# Nanobody design against a Helicobacter DUF493 domain-containing protein

Target, a DUF493 domain-containing protein from Helicobacter: MQEIEGKPQIDYPTQWEYRIIGKDKKELEEIVKGIFPSSYTLKDGNTSHGGKFVSIVVSTEVASEEERNELFAKLKNHPHISMVL

Starting nanobody: QVQLVESGGGVVQPGRSLRLSCAASGSDFGVIDIGWYRQAPGKQRELVASILVVLDVTNYADSVKGRFTISRDNSKNTMYLQMNSLKPEDTAVYYCYADVYTISPSSGRRFYDYWGQGTQVTVSS

A model of the two together, with the target as the first chain:
């Protein structure tokens, strides 16, 4: 993994948001419960695709860039998550 | 900041066509979802057509399928709604909509939605 020169100045710990898109809201919430540590919040994301896809936003405090990236990777690699941002 | 500006509304007779445009301005954001909503007097705002850009999925309300076509031109940051075979029931204020995320990591990943000011479409004989 290549370190990025001149990387952004992010002071940790910090709040971070992930947008998660899938097909079933309750399933997405269960996936998040299994991946995230004990403290996070959920919001409904906007959906304009007629209910075919659903979206939630997960907000949590991350202690480091490593933790931020690990959470992203766990989400991205989950077979029932269609997209994570 | 993102700004959305609609154009192309007007008054037309039933059976005619209109094309709406939505120009987006702003920088440093990625697009999740874009589309058109409409609101008739005394009714709730409803989805007309959308593109879930991040998954390349297009959706239409049942009431407009086969008559309306949504498209986008990325080189111009513009979205379009072609409205054919217009009916009086299509009379409404049409709003373009964009759901976006911040690209810059220094402020954290943030998610925002933006709405245009609306353009009136009136279908009347």
């Amino acid at each position: 993994m290549q370190e990025i020169e001149g990387k952004p100045q992010i002071d940790y710990p910090t709040q971070w948001e992930y947008r998660i898109i899938g097909k079933d809201k309750k399933e997405l919430e269960e996936i998040v419960k299994g991946i995230f540590p004990s403290s996070y919040t959920l919001k409904d994301g906007n959906t304009s695709h007629g209910g075919k896809f659903v979206s939630i936003v997960v907000s949590t405090e991350v202690a480091s860039e490593e933790e931020r990236n690990e959470l992203f990777a766990k989400l991205k690699n989950h077979p029932h998550i269609s997209m994570v941002l | 900041q993102v700004q959305l500006v609609e154009s192309g509304g007007g008054v037309v007779q039933p059976g005619r066509s209109l094309r709406l445009s939505c120009a987006a301005s702003g920088s440093d954001f990625g697009v999740i979802d874009i589309g058109w909503y409409r609101q008739a007097p005394g009714k709730q705002r409803e989805l007309v057509a959308s593109i879930l850009v991040v998954l390349d999925v297009t959706n239409y309300a049942d009431s407009v399928k086969g008559r309306f076509t949504i498209s986008r031109d990325n080189s111009k940051n513009t979205m379009y709604l072609q409205m054919n075979s217009l009916k009086p029931e299509d009379t409404a204020v049409y709003y373009c909509y964009a759901d976006v995320y911040t690209i810059s990591p220094s402020s954290g990943r943030r998610f925002y939605d933006y709405w245009g000011q609306g353009t009136q479409v009136t279908v009347s004989s």

The starting design lay across the target's strands and a neighbouring loop. Binder Phe111, in CDR3, rested against target Glu17, Tyr18, Arg19, Val57 and Leu85, while binder Asp99 formed a salt bridge with target Arg19. In CDR2, Leu52, Val54, Leu55 and Val57 covered a patch including target His49, Phe53 and Met83. Binder Asp33 and Ser50 hydrogen-bonded to target Ser48 in the loop.

Residues are numbered sequentially along each chain, without an antibody numbering scheme, and replacements always refer to the binder. All structures and effects here come from prediction, and real binding may differ.

## 1. Pro105→Trp/Arg109→Leu

In CDR3, Pro105 grazed target Pro8, Ile10 and Trp16, and Arg109 leaned on target Trp16. The mutant was predicted to impair binding. Trp105 settled against target Pro8, but Leu109 only brushed its surroundings, so weaker packing at target Trp16 may have contributed. The starting sequence remained the working design.

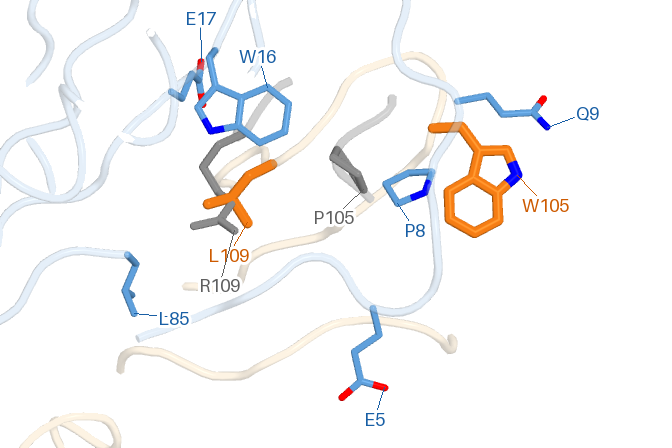
Pro105→Trp/Arg109→Leu near target Pro8, Trp16 and Glu17, with the old binder overlaid on the new pose, old side chains gray, new ones orange and target residues blue. Dashes in these pictures mark polar contacts in a single prediction; the text follows the consensus of the predictions, so the two can differ.

## 2. Phe29→Tyr/Arg109→Gln

Phe29, in CDR1, had no stable target contact, while Arg109 lay against target Trp16. Together these replacements were expected to enhance affinity, and the mutant became the working design.

The pose shifted. Gln109 kept the Trp16 contact, paired its backbone with target Glu17, and hydrogen-bonded through its side chain to the backbones of target Glu17 and Leu85. An amide can both donate and accept hydrogen bonds, which plausibly suits exposed strand backbone. Tyr29 met target Gln2 and bonded backbone to backbone with target Ile4, which binder Tyr101 and Ile103 now also reached.

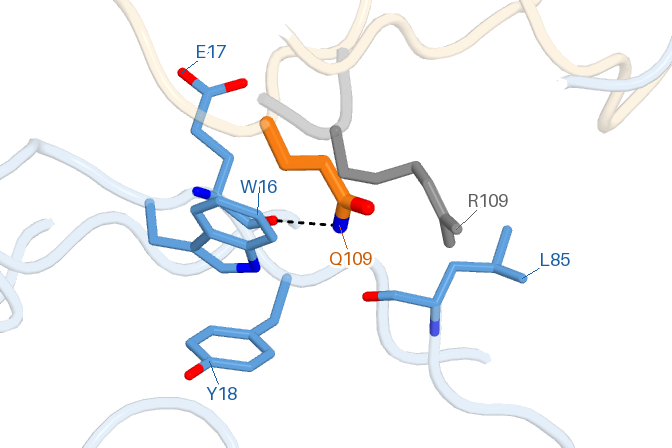
Arg109→Gln beside target Trp16, Glu17, Tyr18 and Leu85.

## 3. Tyr29→Thr/Gly108→His

Tyr29 engaged target Gln2 and Ile4, and Gly108 in CDR3 skimmed target Thr14, Gln15 and Trp16. The pair was predicted to be very harmful. His108 reached target Trp16, but the pose moved, Thr29 made no lasting contact, and binder Tyr101 and Ile103 left target Ile4. Either the missing aromatic ring or the added bulk at 108 could have loosened the hold on the target's N-terminal segment.

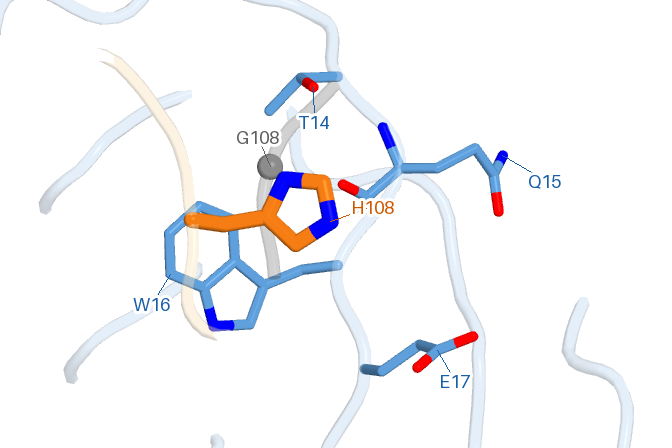
Gly108→His beside target Thr14, Gln15, Trp16 and Glu17.

## 4. Thr102→Tyr/Gly108→Ala

Both CDR3 residues made only glancing contact, Thr102 with target Ile4 and Gly108 with target Thr14 to Trp16. This mutant was expected to reduce affinity. Neither new side chain found a firm partner, and binder Tyr101 and Ile103 again lost target Ile4. The loop may need a backbone shape that glycine adopts most easily, although Tyr102 could also have been responsible.

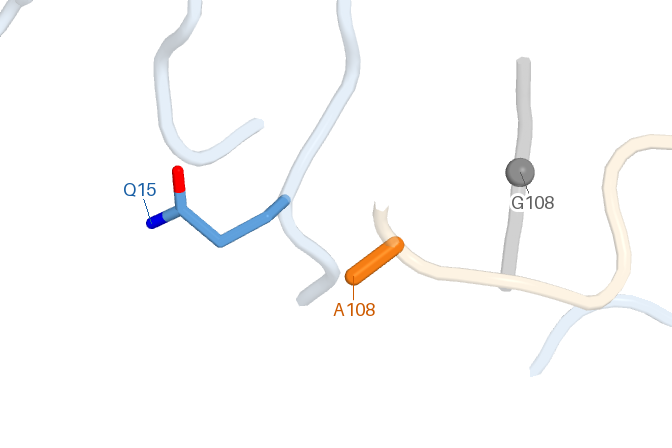
Gly108→Ala near target Gln15, with the old binder overlaid on the new pose.

## 5. Gly30→Glu/Leu52→Tyr

Gly30 in CDR1 lightly touched target Gln2, Glu3 and Ile4. Leu52 sat against target His49 and Phe53, with a backbone hydrogen bond to His49. The replacements were predicted to diminish binding sharply, and no reliable complex emerged. Tyrosine may have been too large for the leucine's place, or Glu30 may have been repelled by target Glu3, but neither idea could be checked without a pose.

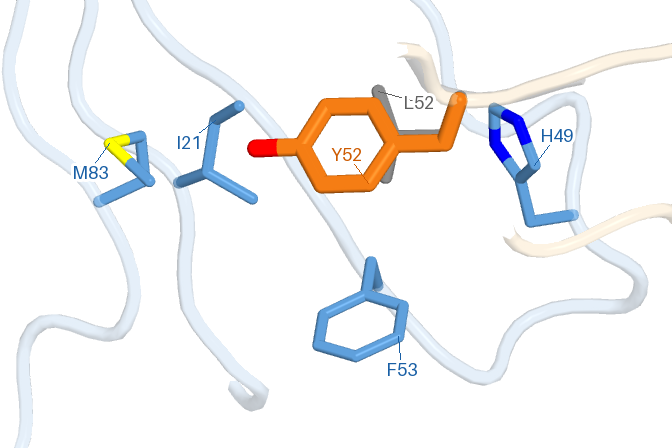
Leu52→Tyr overlaid on the earlier design's pose, near target Ile21, His49, Phe53 and Met83.

## 6. Val31→Ile/Pro105→Leu

Val31 in CDR1 contacted target Met1 and Gln2, pairing backbones with the latter. Pro105 rested on target Pro8 and Gln9 and paired backbones with target Asp11. The change was predicted to be strongly deleterious. Ile31 lost steady contact, while Leu105 kept its packing but not the Asp11 bond. Proline's ring may have held CDR3 in the shape that bond required.

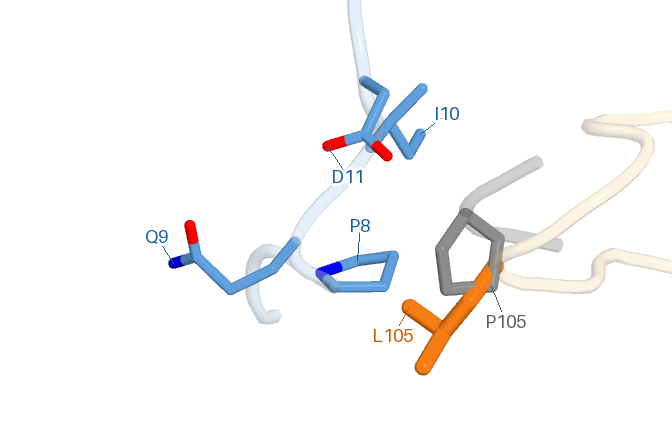
Pro105→Leu beside target Pro8, Gln9, Ile10 and Asp11.

## 7. Val31→Ser/Ile51→Ser

Val31 held target Met1 and Gln2, whereas Ile51 in CDR2 only grazed target His49. Binding was predicted to be severely impaired, and the mutant could not be placed on the target with confidence. Position 31 may need valine's particular size and shape. The isoleucine at the start of CDR2 also usually faces a nanobody's core, so serine there may have unsettled the loop.

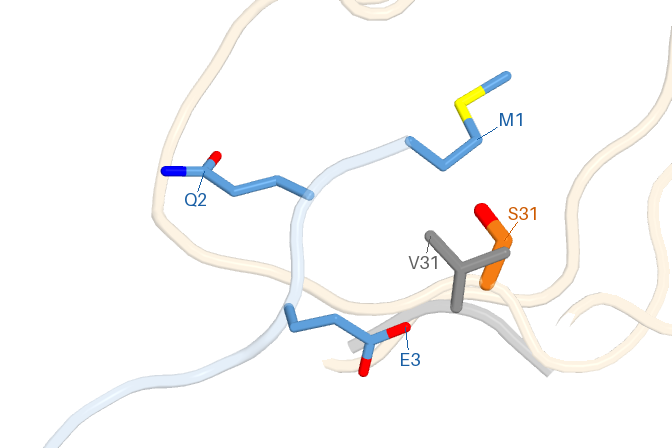
Val31→Ser overlaid on the earlier design's pose, near target Met1, Gln2 and Glu3.

## 8. Val57→Asn/Phe111→Tyr

Binder Val57 lay against target Phe53, and Phe111 occupied the strand surface around target Tyr18, Arg19 and Leu85. The mutant was expected to reduce affinity greatly. Tyr111 nevertheless kept the old contacts and added hydrogen bonds to target Lys43 and the Leu85 backbone, while Asn57 stayed on target Phe53. Elsewhere, binder Leu55 lost target Ser82 and Ile103 lost target Trp16. Stripping water from polar groups at these largely nonpolar contacts may have cost more than the new bonds returned.

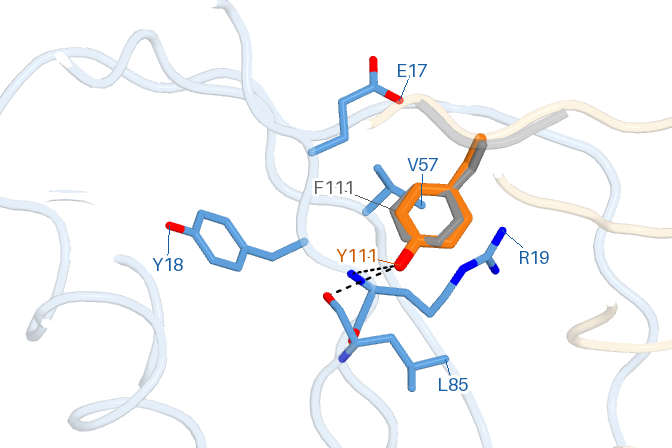
Phe111→Tyr among target Glu17, Tyr18, Arg19, Val57 and Leu85.

## 9. Asp33→Glu/Pro105→Phe

Asp33 in CDR1 hydrogen-bonded to target Ser48, and Pro105 engaged target Pro8, Gln9 and Asp11. A large drop in affinity was predicted. Glu33 reached target Thr47 and the Ser48 backbone. Phe105 spread over target Gln9 to Asp11 without the backbone bond, and binder Tyr101 and Ile103 released target Ile4. This again suggested a shaping role for proline, though the longer acid at 33 could have contributed.

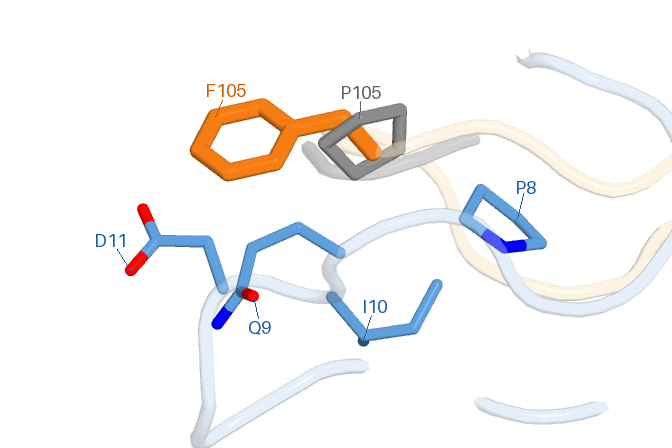
Pro105→Phe beside target Pro8, Gln9, Ile10 and Asp11.

## 10. Leu52→Ile/Asn59→Val

These CDR2 residues both contacted target His49, and Leu52 also met target Phe53. Their replacement was predicted to be harmful. Ile52 preserved the packing but lost the backbone bond to target His49, Val59 moved to target Gly50, and framework Leu47 left target Ser48. Side chains that branch close to the backbone may have fitted this target loop less well.

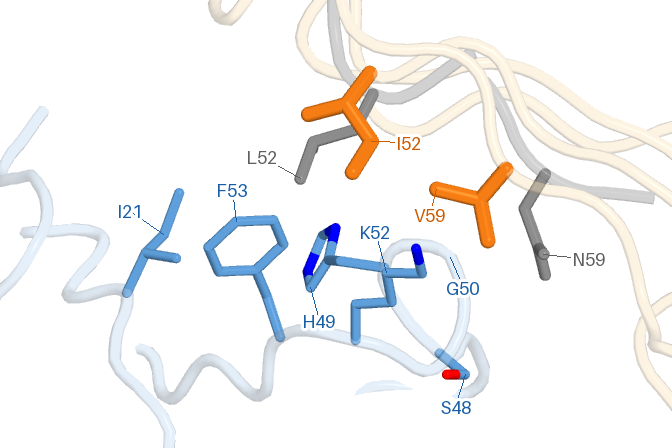
Leu52→Ile/Asn59→Val near target Ser48, His49, Gly50 and Phe53.

## 11. Asp28→Lys/Gly108→Gln

Asp28 in CDR1 brushed target Gln2 and Ile4, and Gly108 lay loosely beside target Thr14 to Trp16. This combination was predicted to diminish binding substantially. Lys28 had no steady partner. Gln108 contacted target Gln15 and Trp16 and bonded to the Gln15 backbone, but binder Tyr101 and Ile103 lost target Ile4, and Ile103 also lost target Pro8. A side chain at 108 may have made local contacts at the expense of the rest of CDR3.

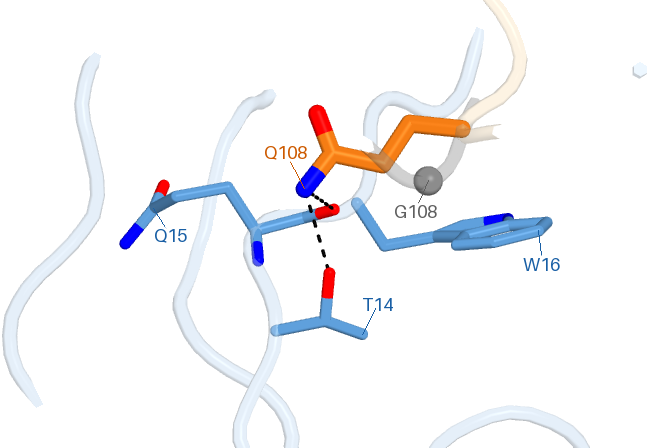
Gly108→Gln beside target Thr14, Gln15 and Trp16.

## 12. Gly30→Ile/Ser107→Ala

Gly30 skimmed target Gln2 to Ile4, and Ser107 in CDR3 skimmed target Thr14 and Gln15. The mutant was predicted to impair binding. Ala107 sat much as serine had, but Ile30 made no stable contact and binder Tyr101 lost target Ile4. The pattern pointed tentatively to a need for glycine's small size or flexibility at 30.

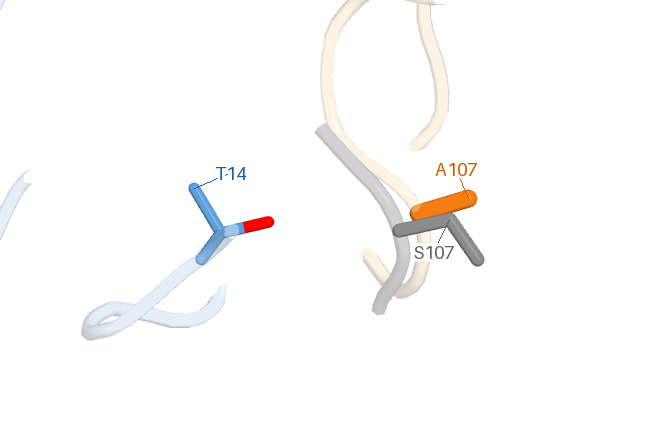
Ser107→Ala near target Thr14.

## 13. Tyr29→Phe/Asp33→Ser

Tyr29 contacted target Gln2 and the Ile4 backbone, and Asp33 bonded to target Ser48. The pair was predicted to be neutral, and the working design was retained. Phe29 kept Gln2 without the Ile4 bond, while Ser33 merely grazed target His49. Neither the tyrosine hydroxyl nor the aspartate seemed essential, hinting that Gln109 had supplied much of the gain in mutant 2.

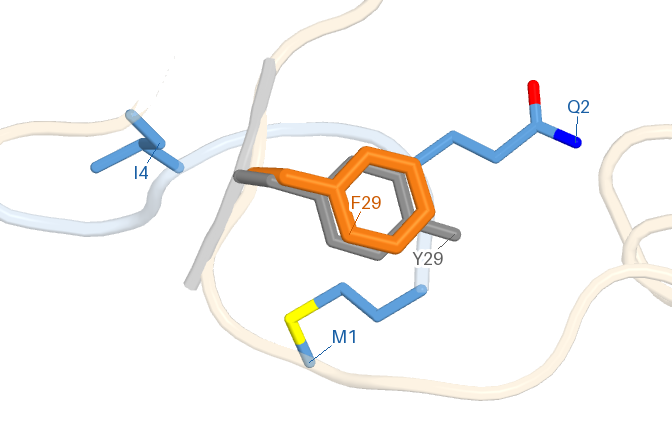
Tyr29→Phe beside target Met1, Gln2 and Ile4.

## 14. Leu52→Gln/Gly108→Val

Leu52 nestled against target His49 and Phe53, while Gly108 passed close to target Thr14 to Trp16. These replacements were predicted to be highly deleterious, leaving no trustworthy binding arrangement. A polar amide may have suited the aromatic patch poorly, and valine may have restricted the CDR3 backbone, but their effects could not be separated.

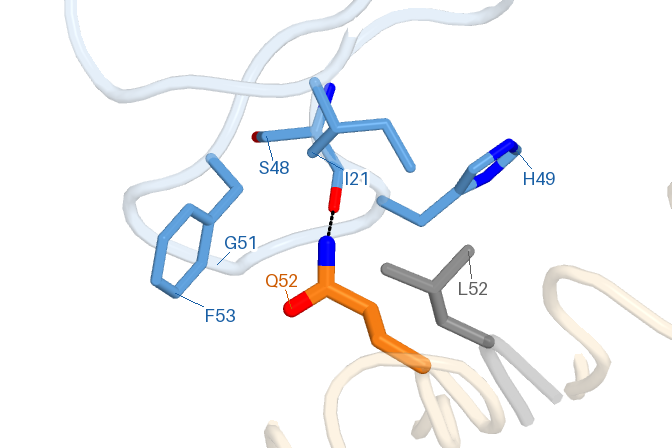
Leu52→Gln near target Ile21, Ser48, His49 and Phe53.

## 15. Tyr97→Asn/Ser106→Arg

In CDR3, Tyr97 hydrogen-bonded to target Ser48, and Ser106 lightly touched target Asp11 and Thr14. Affinity was expected to stay about the same, and the mutant was not adopted. Asn97 gave up the bond and only brushed target Asn46, while Arg106 formed no salt bridge with target Asp11. Both positions appeared peripheral.

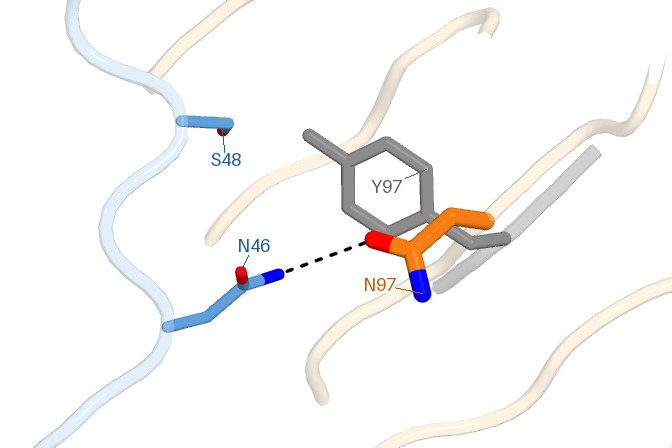
Tyr97→Asn near target Asn46 and Ser48.

## 16. Tyr29→Trp/Ser107→Val

Tyr29 engaged target Gln2 and Ile4, and Ser107 sat loosely by target Thr14 and Gln15. The change was predicted to be harmless but brought no gain, so the working design stood. Trp29 lay against target Gln2 and hydrogen-bonded to it, while Val107 stayed marginal. Position 29 thus seemed to accept any of the aromatic rings tried.

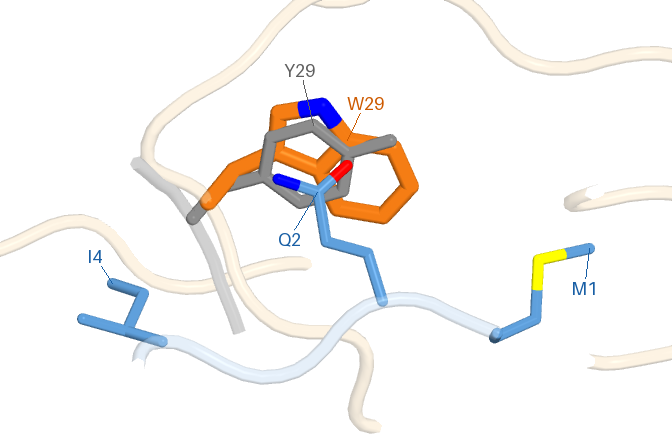
Tyr29→Trp beside target Met1, Gln2 and Ile4.

## 17. Leu52→Gln/Arg110→Ile

Leu52 contacted target His49 and Phe53, and Arg110 in CDR3 ran alongside target Glu17. The mutant was expected to reduce affinity drastically, and its placement was unreliable. Gln52 had now given this result with different partners, which implicated the loss of leucine, although removing a positive charge near target Glu17 may also have mattered.

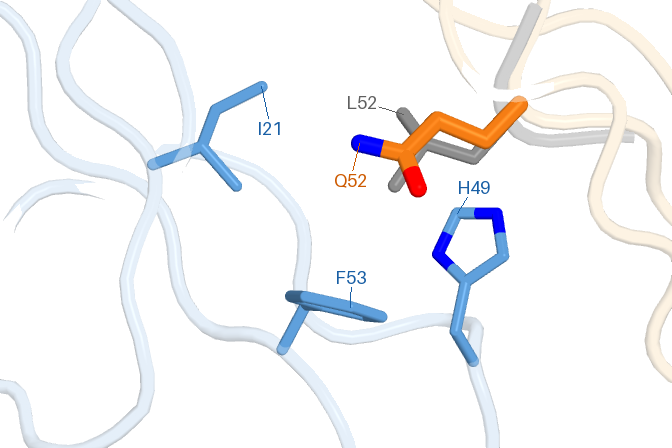
Leu52→Gln overlaid on the earlier design's pose, near target Ile21, His49 and Phe53.

## 18. Asp28→Ser/Ile103→Val

Asp28 made only light contact with target Gln2 and Ile4, while Ile103 in CDR3 lay against target Ile4, Pro8 and Trp16. The pair was predicted to boost binding and became the working design.

Ser28 formed backbone-to-backbone hydrogen bonds with target Gln2 and Ile4. Binder Gly26 paired likewise with target Gln2, and framework Ala24 with target Met1. Val103 kept target Pro8 and Trp16, but it and Tyr101 no longer held target Ile4, which binder Tyr29 now leaned on. Smaller side chains and one less negative charge may have let the target's acidic N-terminal segment lie along CDR1, though neither replacement was tested alone.

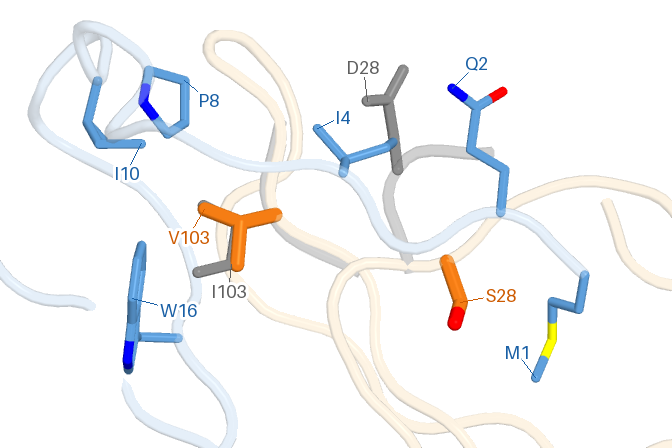
Asp28→Ser/Ile103→Val near target Met1, Gln2, Ile4, Pro8 and Trp16.

## 19. Ile32→Lys/Asn59→Trp

Ile32 in CDR1 rested on target Leu85, and Asn59 on target His49. The replacements were predicted to be very harmful. Lys32 kept Leu85 and reached target Ile21, but brought its positive charge close to target Arg19. Trp59 gained target Gly50 and a bond to the His49 backbone, while binder Tyr29 lost target Ile4 and Pro8. Charge repulsion was a plausible cause, though tryptophan's bulk could also have displaced the binder.

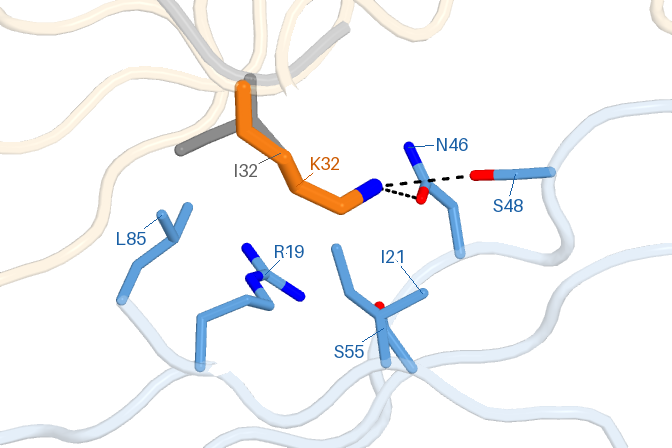
Ile32→Lys near target Arg19, Ile21 and Leu85.

## The resulting design and what this target wants

Mutant 18 was the best design overall, carrying Asp28→Ser/Phe29→Tyr/Ile103→Val/Arg109→Gln. Its interface was modelled with confidence, and it was predicted to improve binding greatly over the start.

Final nanobody: QVQLVESGGGVVQPGRSLRLSCAASGSSYGVIDIGWYRQAPGKQRELVASILVVLDVTNYADSVKGRFTISRDNSKNTMYLQMNSLKPEDTAVYYCYADVYTVSPSSGQRFYDYWGQGTQVTVSS

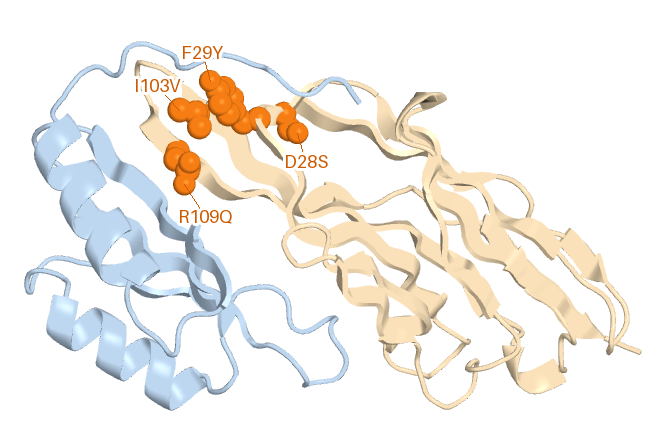
The whole final complex, with the target pale blue, the binder pale orange and side chains that differ from the start as orange spheres.

The predictions favored a binder that satisfied the target's exposed backbone. Gln109 did this at target Glu17 and Leu85, Pro105 at target Asp11, and binder Ala24, Gly26 and Ser28 along target Met1 to Ile4. Support appeared to come from a small neutral residue at binder position 28, an aromatic ring at 29, valine at 31 and 103, and glycine at 30 and 108.

The favored design also kept nonpolar side chains at the main packing sites: Phe111 on the target's strands, Ile32 on target Leu85, and Leu52, Leu55 and Val57 around target Phe53. Binder Asp99 supplied the opposite charge to target Arg19, although it was never varied. Binder positions 97, 106 and 107 looked tolerant, and 33 accepted serine.

Because every mutant paired its replacements, individual effects remained inferences. With that caveat, the predictions argued against replacing binder Leu52, Pro105, Gly30 or Gly108, making the main packing residues polar, or placing a positive charge beside target Arg19. Added local contacts repeatedly failed to improve predicted binding when contacts elsewhere, often with the target's N-terminal segment, were lost.